Designing an antibody against a DUF3870 domain-containing protein

How can a binder cover nonpolar side chains while satisfying the charges and backbone groups that lie among them? Burying carbon is generally favorable, but a polar group stripped of water needs a new partner. Our site, on a DUF3870 domain-containing protein from Actinomycetota, poses this problem across strands, helices and loops.

Target sequence: MESVCINTYLFSGYARLPHDVSHQPVNARVGVVLEVDETGMIVGVSSTLLTELARDYLARLLCGRSVITERQEMESLVRRRYRGHSQGALIFALRRVFEAVDQSPIVIETQAP

Starting antibody variable domains: VH: QVQLQESGPGLVKPSETLSLTCTVSGFSMSNYNLHWVRQAPGKGLEWLGVILIGGTTLYNTPFTSRLTISVDTSKNQFSLKLSSVTAADTAVYYCARGPGNAMDHWGQGTLVTVSS VL: EIVLTQSPDFQSVTPKEKVTITCRASQSVNKNLHWYQQKPDQSPKLLIKHATTLESGIPSRFSGSGSGTDFTLTINSLEAEDAATYYCQQYSSQQWTFGQGTKLEIK

In silico complex, binder last:
């Protein structure tokens, strides 16, 4: 059996949806999941957005960007381009992802001696 | 051992679609970014696009309307389609893989000539 | 749009000499700059990744330096087999680009 070599990290962040989203359970969350390589490049995006178009659109906005150096740019893109009711939740979910990245080997480079 | 091999027609008529396949062995495509790069005769390397580990495609800006990259994991293949070709699309086409943002293994390349 | 400019375009070199090739980016690419060797009628081969890291199996006479906008590939005792075209490649903001290439020939 060939062994699988995984060179990426998976990060997730969740935030509550606005109460007025009609097809969501009360207290439903929007999740954003990023697969990130050792350089901080986003190589995969998944989300709990309801439609395939919305999920794919978020991936096109974020894939290839750096979770290290492009955080404000990603938030700005979501704010300007994602005009749905979940916009605010997506931004907060992204910020939770960035917090998780800050506690990961990608940012906490090599362990102190 | 890691191998990538391009295949497809060497001659394509103007205005038609150039279609190439890269067959891989010795690694799992799900763990790598998969690129297409071309080189016009006597010229430098030109990046065309990539399909990222998660399935999202990114294209070099001038090709966004003409280029499609796709993967077939059951066949260990990923493919390039370039529509509406002209003589300017004559080149050697390479497939390559990359962990991260470099390209660590390349196919041998295949010449595609666009001519009547 | 980031442009990579290599210098020189062409260099005729003598074996055992030290050769230096430069790559300048129009904007900072941090350390996302990589070097490739392409021999005539062959596919490119990765030499140096992330500006300074030698790829496995590449002879130690090759080295890379730089960060930001100015990068250098050095061959510290040229061998005849090093006659090739060398390319730098960057990644930034969803785009991969190559320099125009530097051709080394043996005198």
């Amino acid at each position: 059996m060939e062994s699988v070599c995984i060179n990426t990290y998976l990060f997730s962040g969740y935030a509550r949806l606005p109460h007025d989203v009609s097809h969501q359970p009360v207290n439903a969350r929007v999740g954003v999941v990023l697969e990130v390589d050792e350089t901080g490049m986003i190589v995969g995006v998944s989300s709990t957005l309801l439609t395939e178009l919305a999920r794919d659109y978020l991936a096109r906005l974020l894939c290839g960007r750096s979770v290290i150096t492009e955080r404000q740019e990603m938030e700005s893109l979501v704010r300007r381009r994602y005009r749905g009711h979940s916009q605010g939740a997506l931004i907060f979910a992204l910020r939770r992802v960035f917090e998780a990245v800050d506690q990961s080997p990608i940012v906490i480079e090599t362990q102190a001696p | 051992q890691v191998q990538l091999q391009e295949s497809g027609p060497g001659l394509v008529k103007p205005s038609e679609t150039l279609s190439l396949t890269c067959t891989v062995s010795g690694f799992s495509m799900s763990n790598y970014n998969l690129h297409w790069v071309r080189q016009a005769p006597g010229k430098g390397l030109e990046w065309l696009g990539v399909i990222l580990i998660g399935g999202t495609t990114l294209y070099n800006t001038p090709f966004t309307s003409r280029l499609t990259i796709s993967v077939d994991t059951s066949k260990n293949q990923f493919s390039l389609k370039l529509s509406s070709v002209t003589a300017a699309d004559t080149a050697v086409y390479y497939c390559a893989r990359g962990p991260g943002n470099a390209m660590d293994h390349w196919g041998q390349g295949t010449l595609v000539t666009v001519s009547s | 749009e980031i442009v990579l400019t290599q210098s020189p375009d062409f260099q005729s070199v003598t074996p055992k000499e030290k050769v230096t090739i430069t790559c300048r980016a129009s904007q900072s690419v941090n350390k996302n700059l990589h070097w490739y060797q392409q021999k005539p009628d062959q596919s490119p081969k990765l030499l140096i990744k992330h500006a300074t890291t030698l790829e496995s199996g590449i002879p130690s006479r090759f080295s890379g330096s730089g960060s930001g906008t100015d990068f250098t590939l050095t061959i510290n005792s040229l061998e005849a087999e090093d006659a090739a075209t060398y390319y730098c490649q960057q990644y930034s903001s969803q785009q991969w680009t190559f320099g125009q290439g530097t051709k080394l020939e043996i005198k």

All structures here, and all judgments about how a change affects binding, come from computation rather than measurement. Antibody residues are marked HC for heavy chain or LC for light chain, and unmarked residues belong to the target. Numbering is sequential along each chain. Each mutant is made from, and compared with, the best design so far, called the parent.

1. LC S93N leaves predicted affinity about the same. In CDR-L3, LC Ser93 hydrogen-bonds to Glu70, whereas the asparagine bonds to Arg65, another target loop residue. Elsewhere, HC Leu52 loses contact with Val43. Exchanging one polar partner for another appears to be an even trade, and the parent is kept.

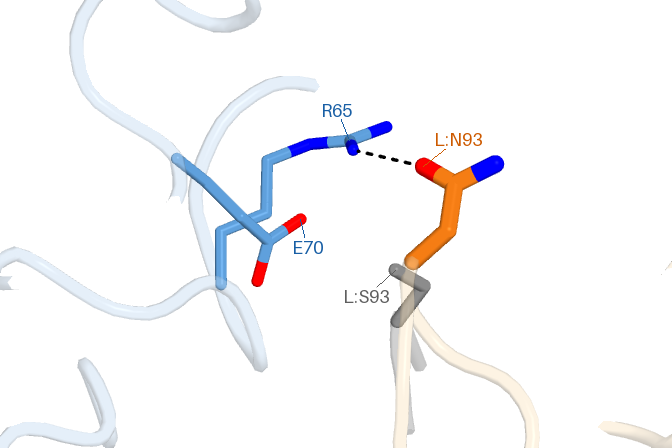
LC S93N beside Arg65 and Glu70, with the old side chain gray, the new one orange and target residues blue. In every panel, a dashed line is a polar contact in that particular model; the text follows the consensus of the predictions, so the two can differ.

2. HC G54N with LC Y91L comes out behind in the prediction. In the parent, HC Gly54 of CDR-H2 forms a backbone-to-backbone hydrogen bond with Val43, while LC Tyr91 of CDR-L3 rests against Met41 and bonds to the Gly64 backbone. Leucine has no hydroxyl for that bond, and asparagine needs more room than glycine. Either could matter, but the mutant cannot be placed reliably on the target.

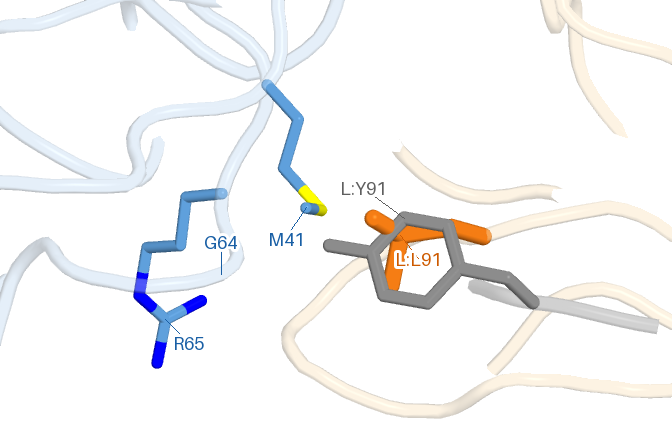
LC Y91L with target Met41, Gly64 and Arg65.

3. LC Q94D is predicted to bind far more weakly. LC Gln94, in CDR-L3, hydrogen-bonds to the backbones of Arg60 and Cys63 and lies against Gly64 and Arg65. A glutamine amide can donate hydrogen bonds to backbone carbonyls, which the shorter, negative aspartate cannot. The mutant's geometry is uncertain, but lost reach and lost donors are a plausible explanation.

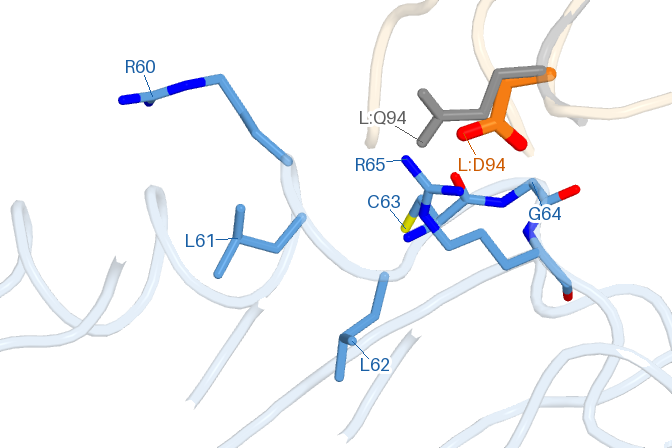
LC Q94D, overlaid on the parent's pose, with target Arg60 through Arg65.

4. With LC W96Y, predicted affinity decreases. LC Trp96 of CDR-L3 meets Met41 on a target strand, and a broad indole suits methionine's flexible, polarizable side chain. The smaller tyrosine ring may cover it less well, although no dependable structure of the mutant confirms this.

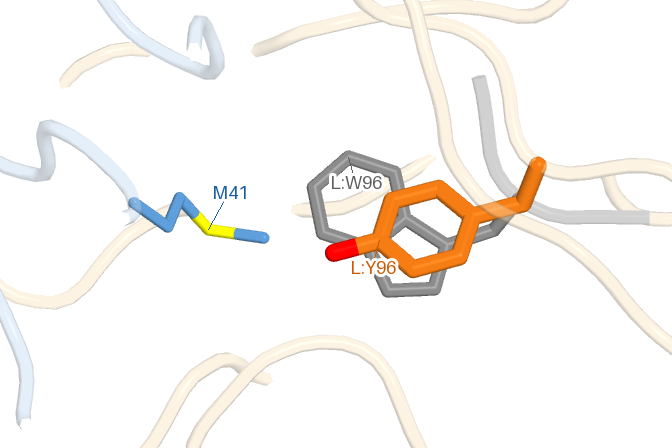
LC W96Y beside target Met41.

5. HC G54Y/T56F underperforms in silico. These CDR-H2 positions supply the parent's backbone bond to Val43 and its contact with Cys63, respectively. Two added rings might crowd the interface or reshape the loop. The model settles on no clear arrangement, and neither substitution can be blamed alone.

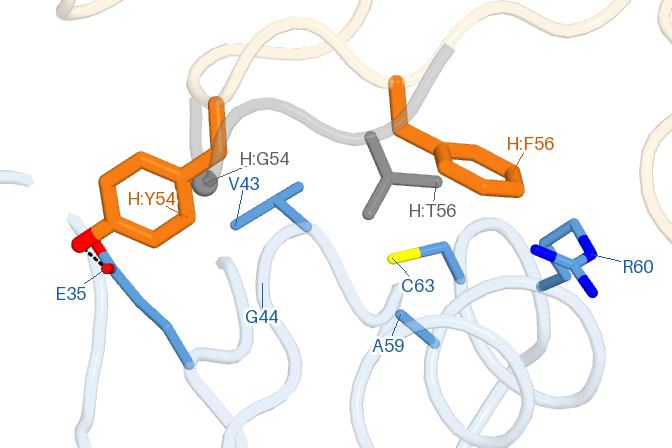
HC G54Y/T56F with target residues including Val43, Ala59, Arg60 and Cys63.

6. HC I53L with LC Y91R is less likely to bind, by the model. HC Ile53 of CDR-H2 touches Val43 in the parent, and leucine keeps its nonpolar character but moves the branch point. Arginine replaces the ring beside Met41 with a charged group that may be costly to bury. The new contacts are unresolved, and the starting design remains the parent.

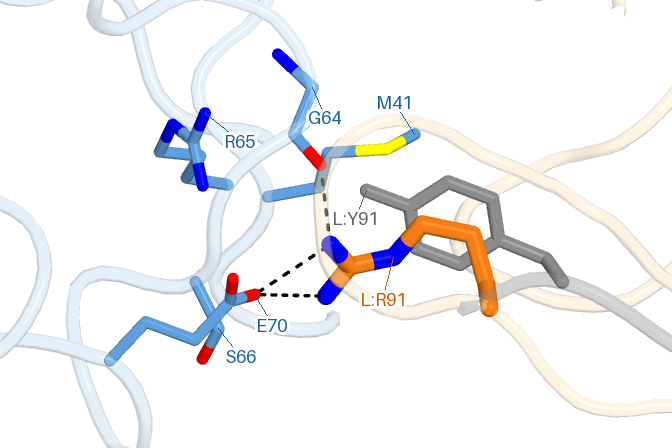
LC Y91R with target Met41, Gly64, Arg65, Ser66 and Glu70.

7. HC N31E/T56F comes out ahead in the prediction and becomes the parent. In CDR-H1, HC Asn31 bonds to the Cys5 backbone; the glutamate instead leans on Cys5 and bonds to Asn7 through its own backbone. HC Phe56 extends the threonine's contact with Cys63 to the helix residues Ala59 and Arg60, and HC Ile53 picks up Thr8. Broader nonpolar burial could explain the gain, though the substitutions are not separated. Since HC Phe56 is accommodated here, suspicion in mutant 5 shifts toward HC G54Y.

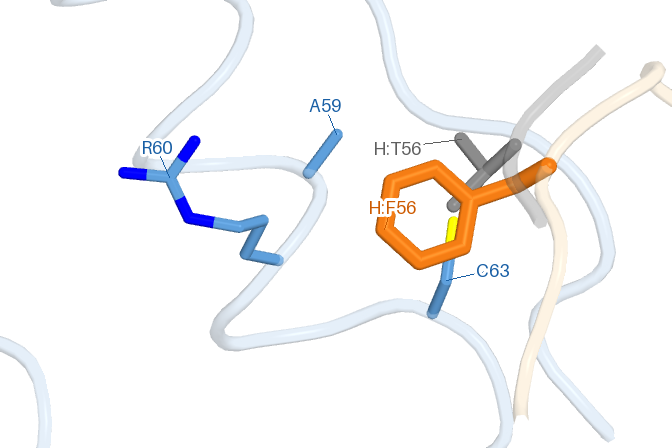
HC T56F with target Ala59, Arg60 and Cys63.

8. Predicted affinity increases greatly with HC N33H, which is carried forward. HC Asn33 of CDR-H1 only grazes the strand residues Asp37, Met41 and Val43. Histidine hydrogen-bonds to Asp37 and lies against Met41, so its ring seems to serve a polar and a nonpolar neighbor at once. Elsewhere, LC Asn30 gains contact with Thr69, and the LC Ser93 backbone bonds to Glu70. The bond between HC Gly54 and Val43 disappears, suggesting that it is dispensable here.

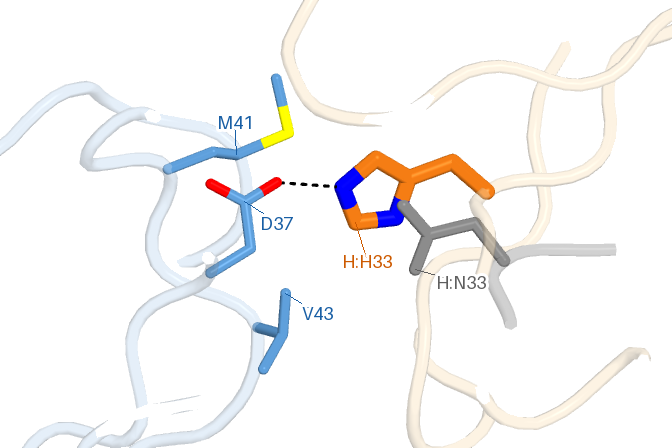
HC N33H with target Asp37, Met41 and Val43.

9. HC Y32Q with LC S93N outperforms the parent in silico and replaces it. Neither residue at HC position 32, in CDR-H1, touches the target consistently. LC Ser93 in this parent bonds to Glu73 and, through its backbone, to Glu70, while the asparagine bonds to Arg65. LC S93N made little difference in mutant 1, so the gain may reflect its new surroundings, an indirect effect of HC Gln32, or both.

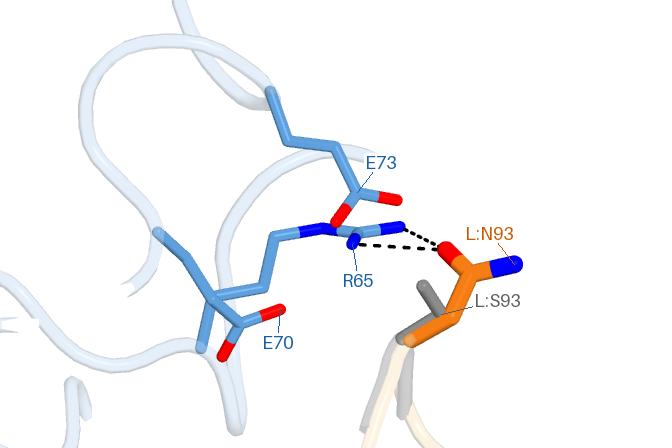
LC S93N with target Arg65, Glu70 and Glu73.

10. HC E31S comes out about level in the prediction. Serine gives up the glutamate's packing against Asn7 but preserves the backbone hydrogen bond to it. The main chain therefore seems to matter more here than side-chain length or charge. The parent keeps HC Glu31.

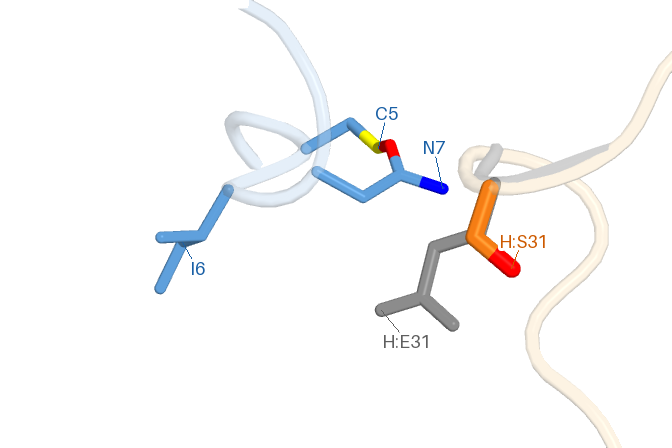
HC E31S with target Cys5, Ile6 and Asn7.

11. HC P99E with LC N30D/Y91G is predicted to bind more tightly, and all three substitutions are retained. HC Pro99 of CDR-H3 brushes Asp37 and Thr39, whereas the glutamate has no lasting partner. In CDR-L1, LC Asp30 touches Thr69 as the asparagine does. LC Gly91 sheds the tyrosine's bonds to Glu70 and the Gly64 backbone, and merely skims Gly64. HC Leu52 regains Val43, while HC Gly100 loses a backbone bond to Asp37. These contacts do not readily explain the improvement.

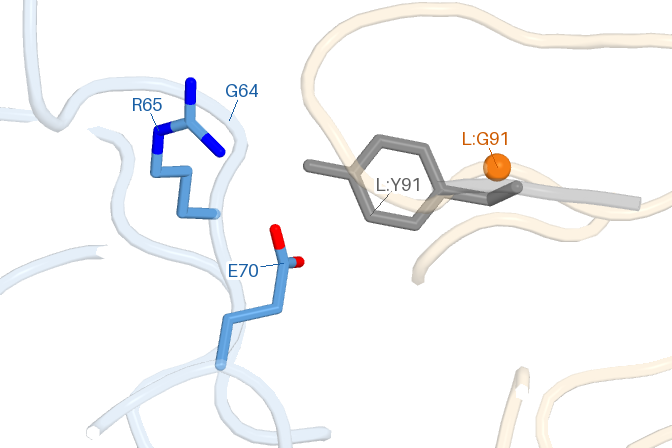
LC Y91G with target Gly64, Arg65 and Glu70.

12. HC I53T with LC N93E/W96I falls far behind in the prediction. In the parent, HC Ile53 covers Thr8 and Val43, LC Asn93 bonds to Arg65 and Glu70, and LC Trp96 covers Met41. The mutant shrinks two nonpolar side chains and adds an acid at a position near Glu70. Each could hurt, but without a trustworthy bound structure this remains inference.

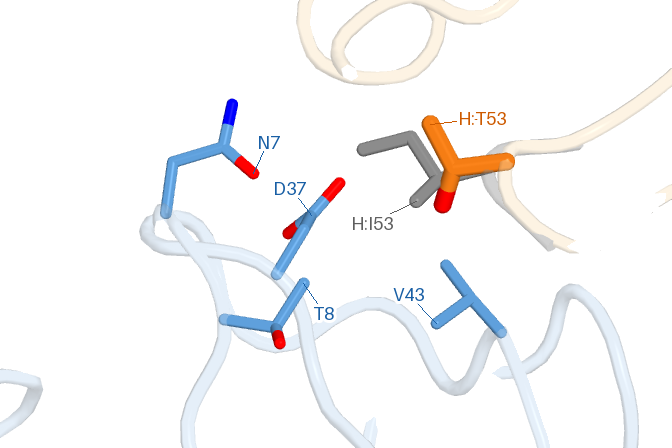
HC I53T, overlaid on the parent's pose, with target Asn7, Thr8, Asp37 and Val43.

13. HC L52A with LC D30N/G91D is much less likely to bind, by the model, and its placement is unclear. Alanine probably cannot span Val43 and Cys63 as HC Leu52 does from CDR-H2. LC Asp91 may bring an unsatisfied charge near Gly64. LC D30N restores a residue that contacts Thr69 in earlier parents, making it the least obvious suspect.

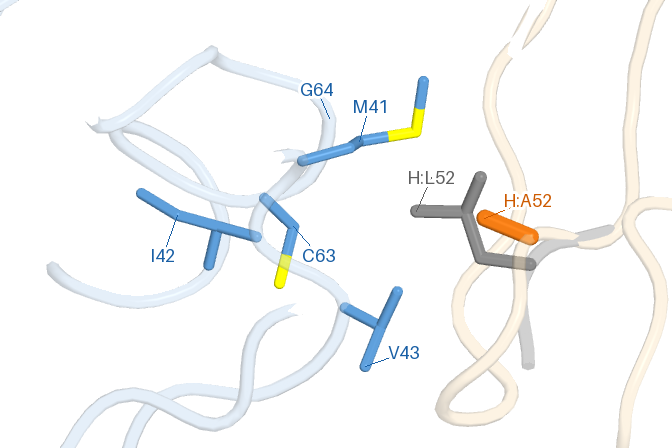
HC L52A, overlaid on the parent's pose, with target residues including Met41, Val43 and Cys63.

14. For HC I53M/G100F, predicted affinity decreases. Methionine keeps the isoleucine's contact with Val43 but exchanges Thr8 for Asp37. In CDR-H3, HC Gly100 scarcely reaches Asp37, Thr39 and Met41, whereas phenylalanine presses against Thr39, Met41 and Ser66. Added contact is thus no guarantee of a gain; perhaps the nonpolar bulk disturbs the surroundings of charged Asp37.

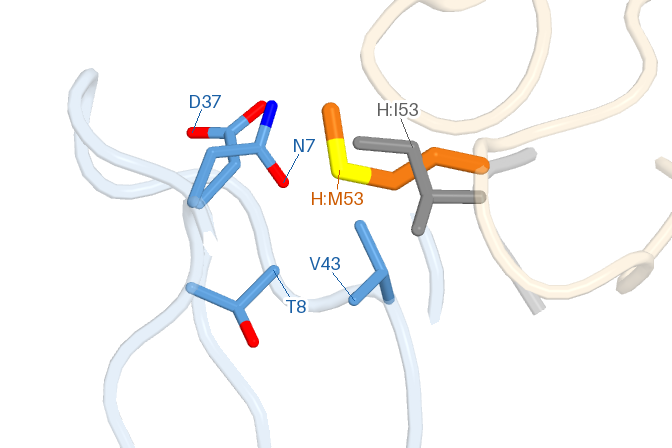
HC I53M with target Asn7, Thr8, Asp37 and Val43.

15. HC L52V with LC D30L/N93D underperforms by a wide margin in silico. Valine keeps Val43 but trades Cys63 for Met41, and LC Leu30 still touches Thr69. LC Asp93 retains the backbone bond to Glu70 and forms a salt bridge with Arg65, yet its charge sits close to Glu70 and Glu73. Repulsion may outweigh the salt bridge, although the other substitutions could share the cost.

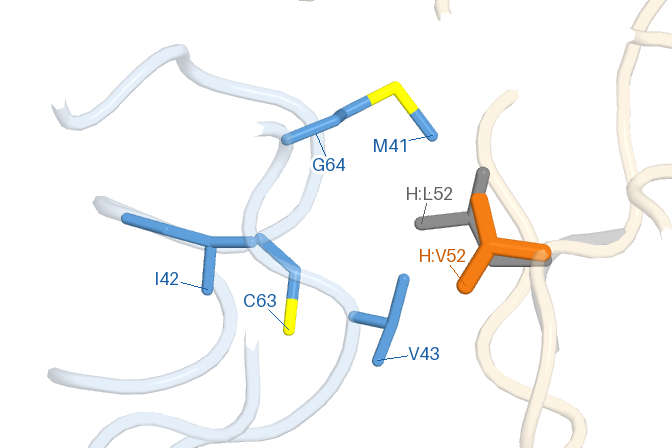
HC L52V with target residues including Met41, Val43 and Cys63.

The best design overall is mutant 11, which carries HC N31E/Y32Q/N33H/T56F/P99E and LC N30D/Y91G/S93N. It is predicted to bind far more tightly than the starting antibody, and its interface is modelled with confidence.

Final sequence: VH: QVQLQESGPGLVKPSETLSLTCTVSGFSMSEQHLHWVRQAPGKGLEWLGVILIGGFTLYNTPFTSRLTISVDTSKNQFSLKLSSVTAADTAVYYCARGEGNAMDHWGQGTLVTVSS VL: EIVLTQSPDFQSVTPKEKVTITCRASQSVDKNLHWYQQKPDQSPKLLIKHATTLESGIPSRFSGSGSGTDFTLTINSLEAEDAATYYCQQGSNQQWTFGQGTKLEIK

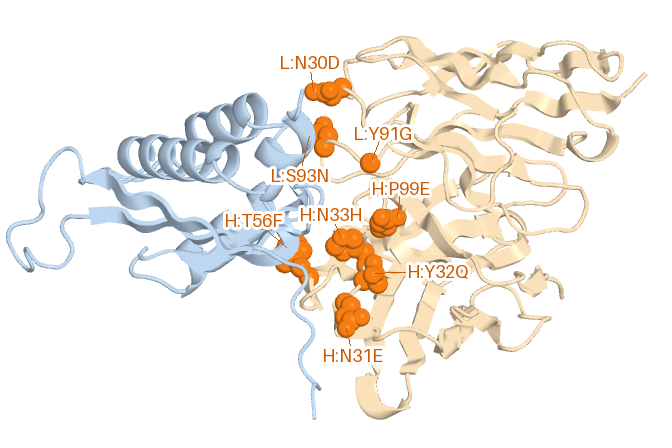
The final complex, with the target pale blue, the antibody pale orange and side chains that differ from the start as orange spheres.

What does this target want from a binder? The predictions favor nonpolar cover over Met41, Val43 and Cys63, bordered by neutral hydrogen-bonding groups. The clearest evidence, from single substitutions, supports histidine at HC 33 for Asp37 and Met41, glutamine at LC 94 for Arg65 and the backbone of Arg60, Leu61 and Cys63, and tryptophan at LC 96 for Met41.

Combined substitutions give less direct support for branched aliphatic side chains in HC Leu52 and HC Ile53, an aromatic ring at HC 56 against the helix, and a neutral amide at LC 93 facing Arg65. At the edges, LC Asp30 and LC Asn32 meet Thr69, and HC 31 accepts glutamate or serine. Glycine is accommodated at LC 91, whereas leucine, arginine and aspartate appear there only in losing combinations.

The predictions disfavor aspartate at LC 94 and a smaller side chain at LC 96. More tentatively, they argue against shrinking HC Leu52, adding bulk at HC 54 or HC 100, and placing an acid at LC 93, where reaching Arg65 also means approaching Glu70 and Glu73.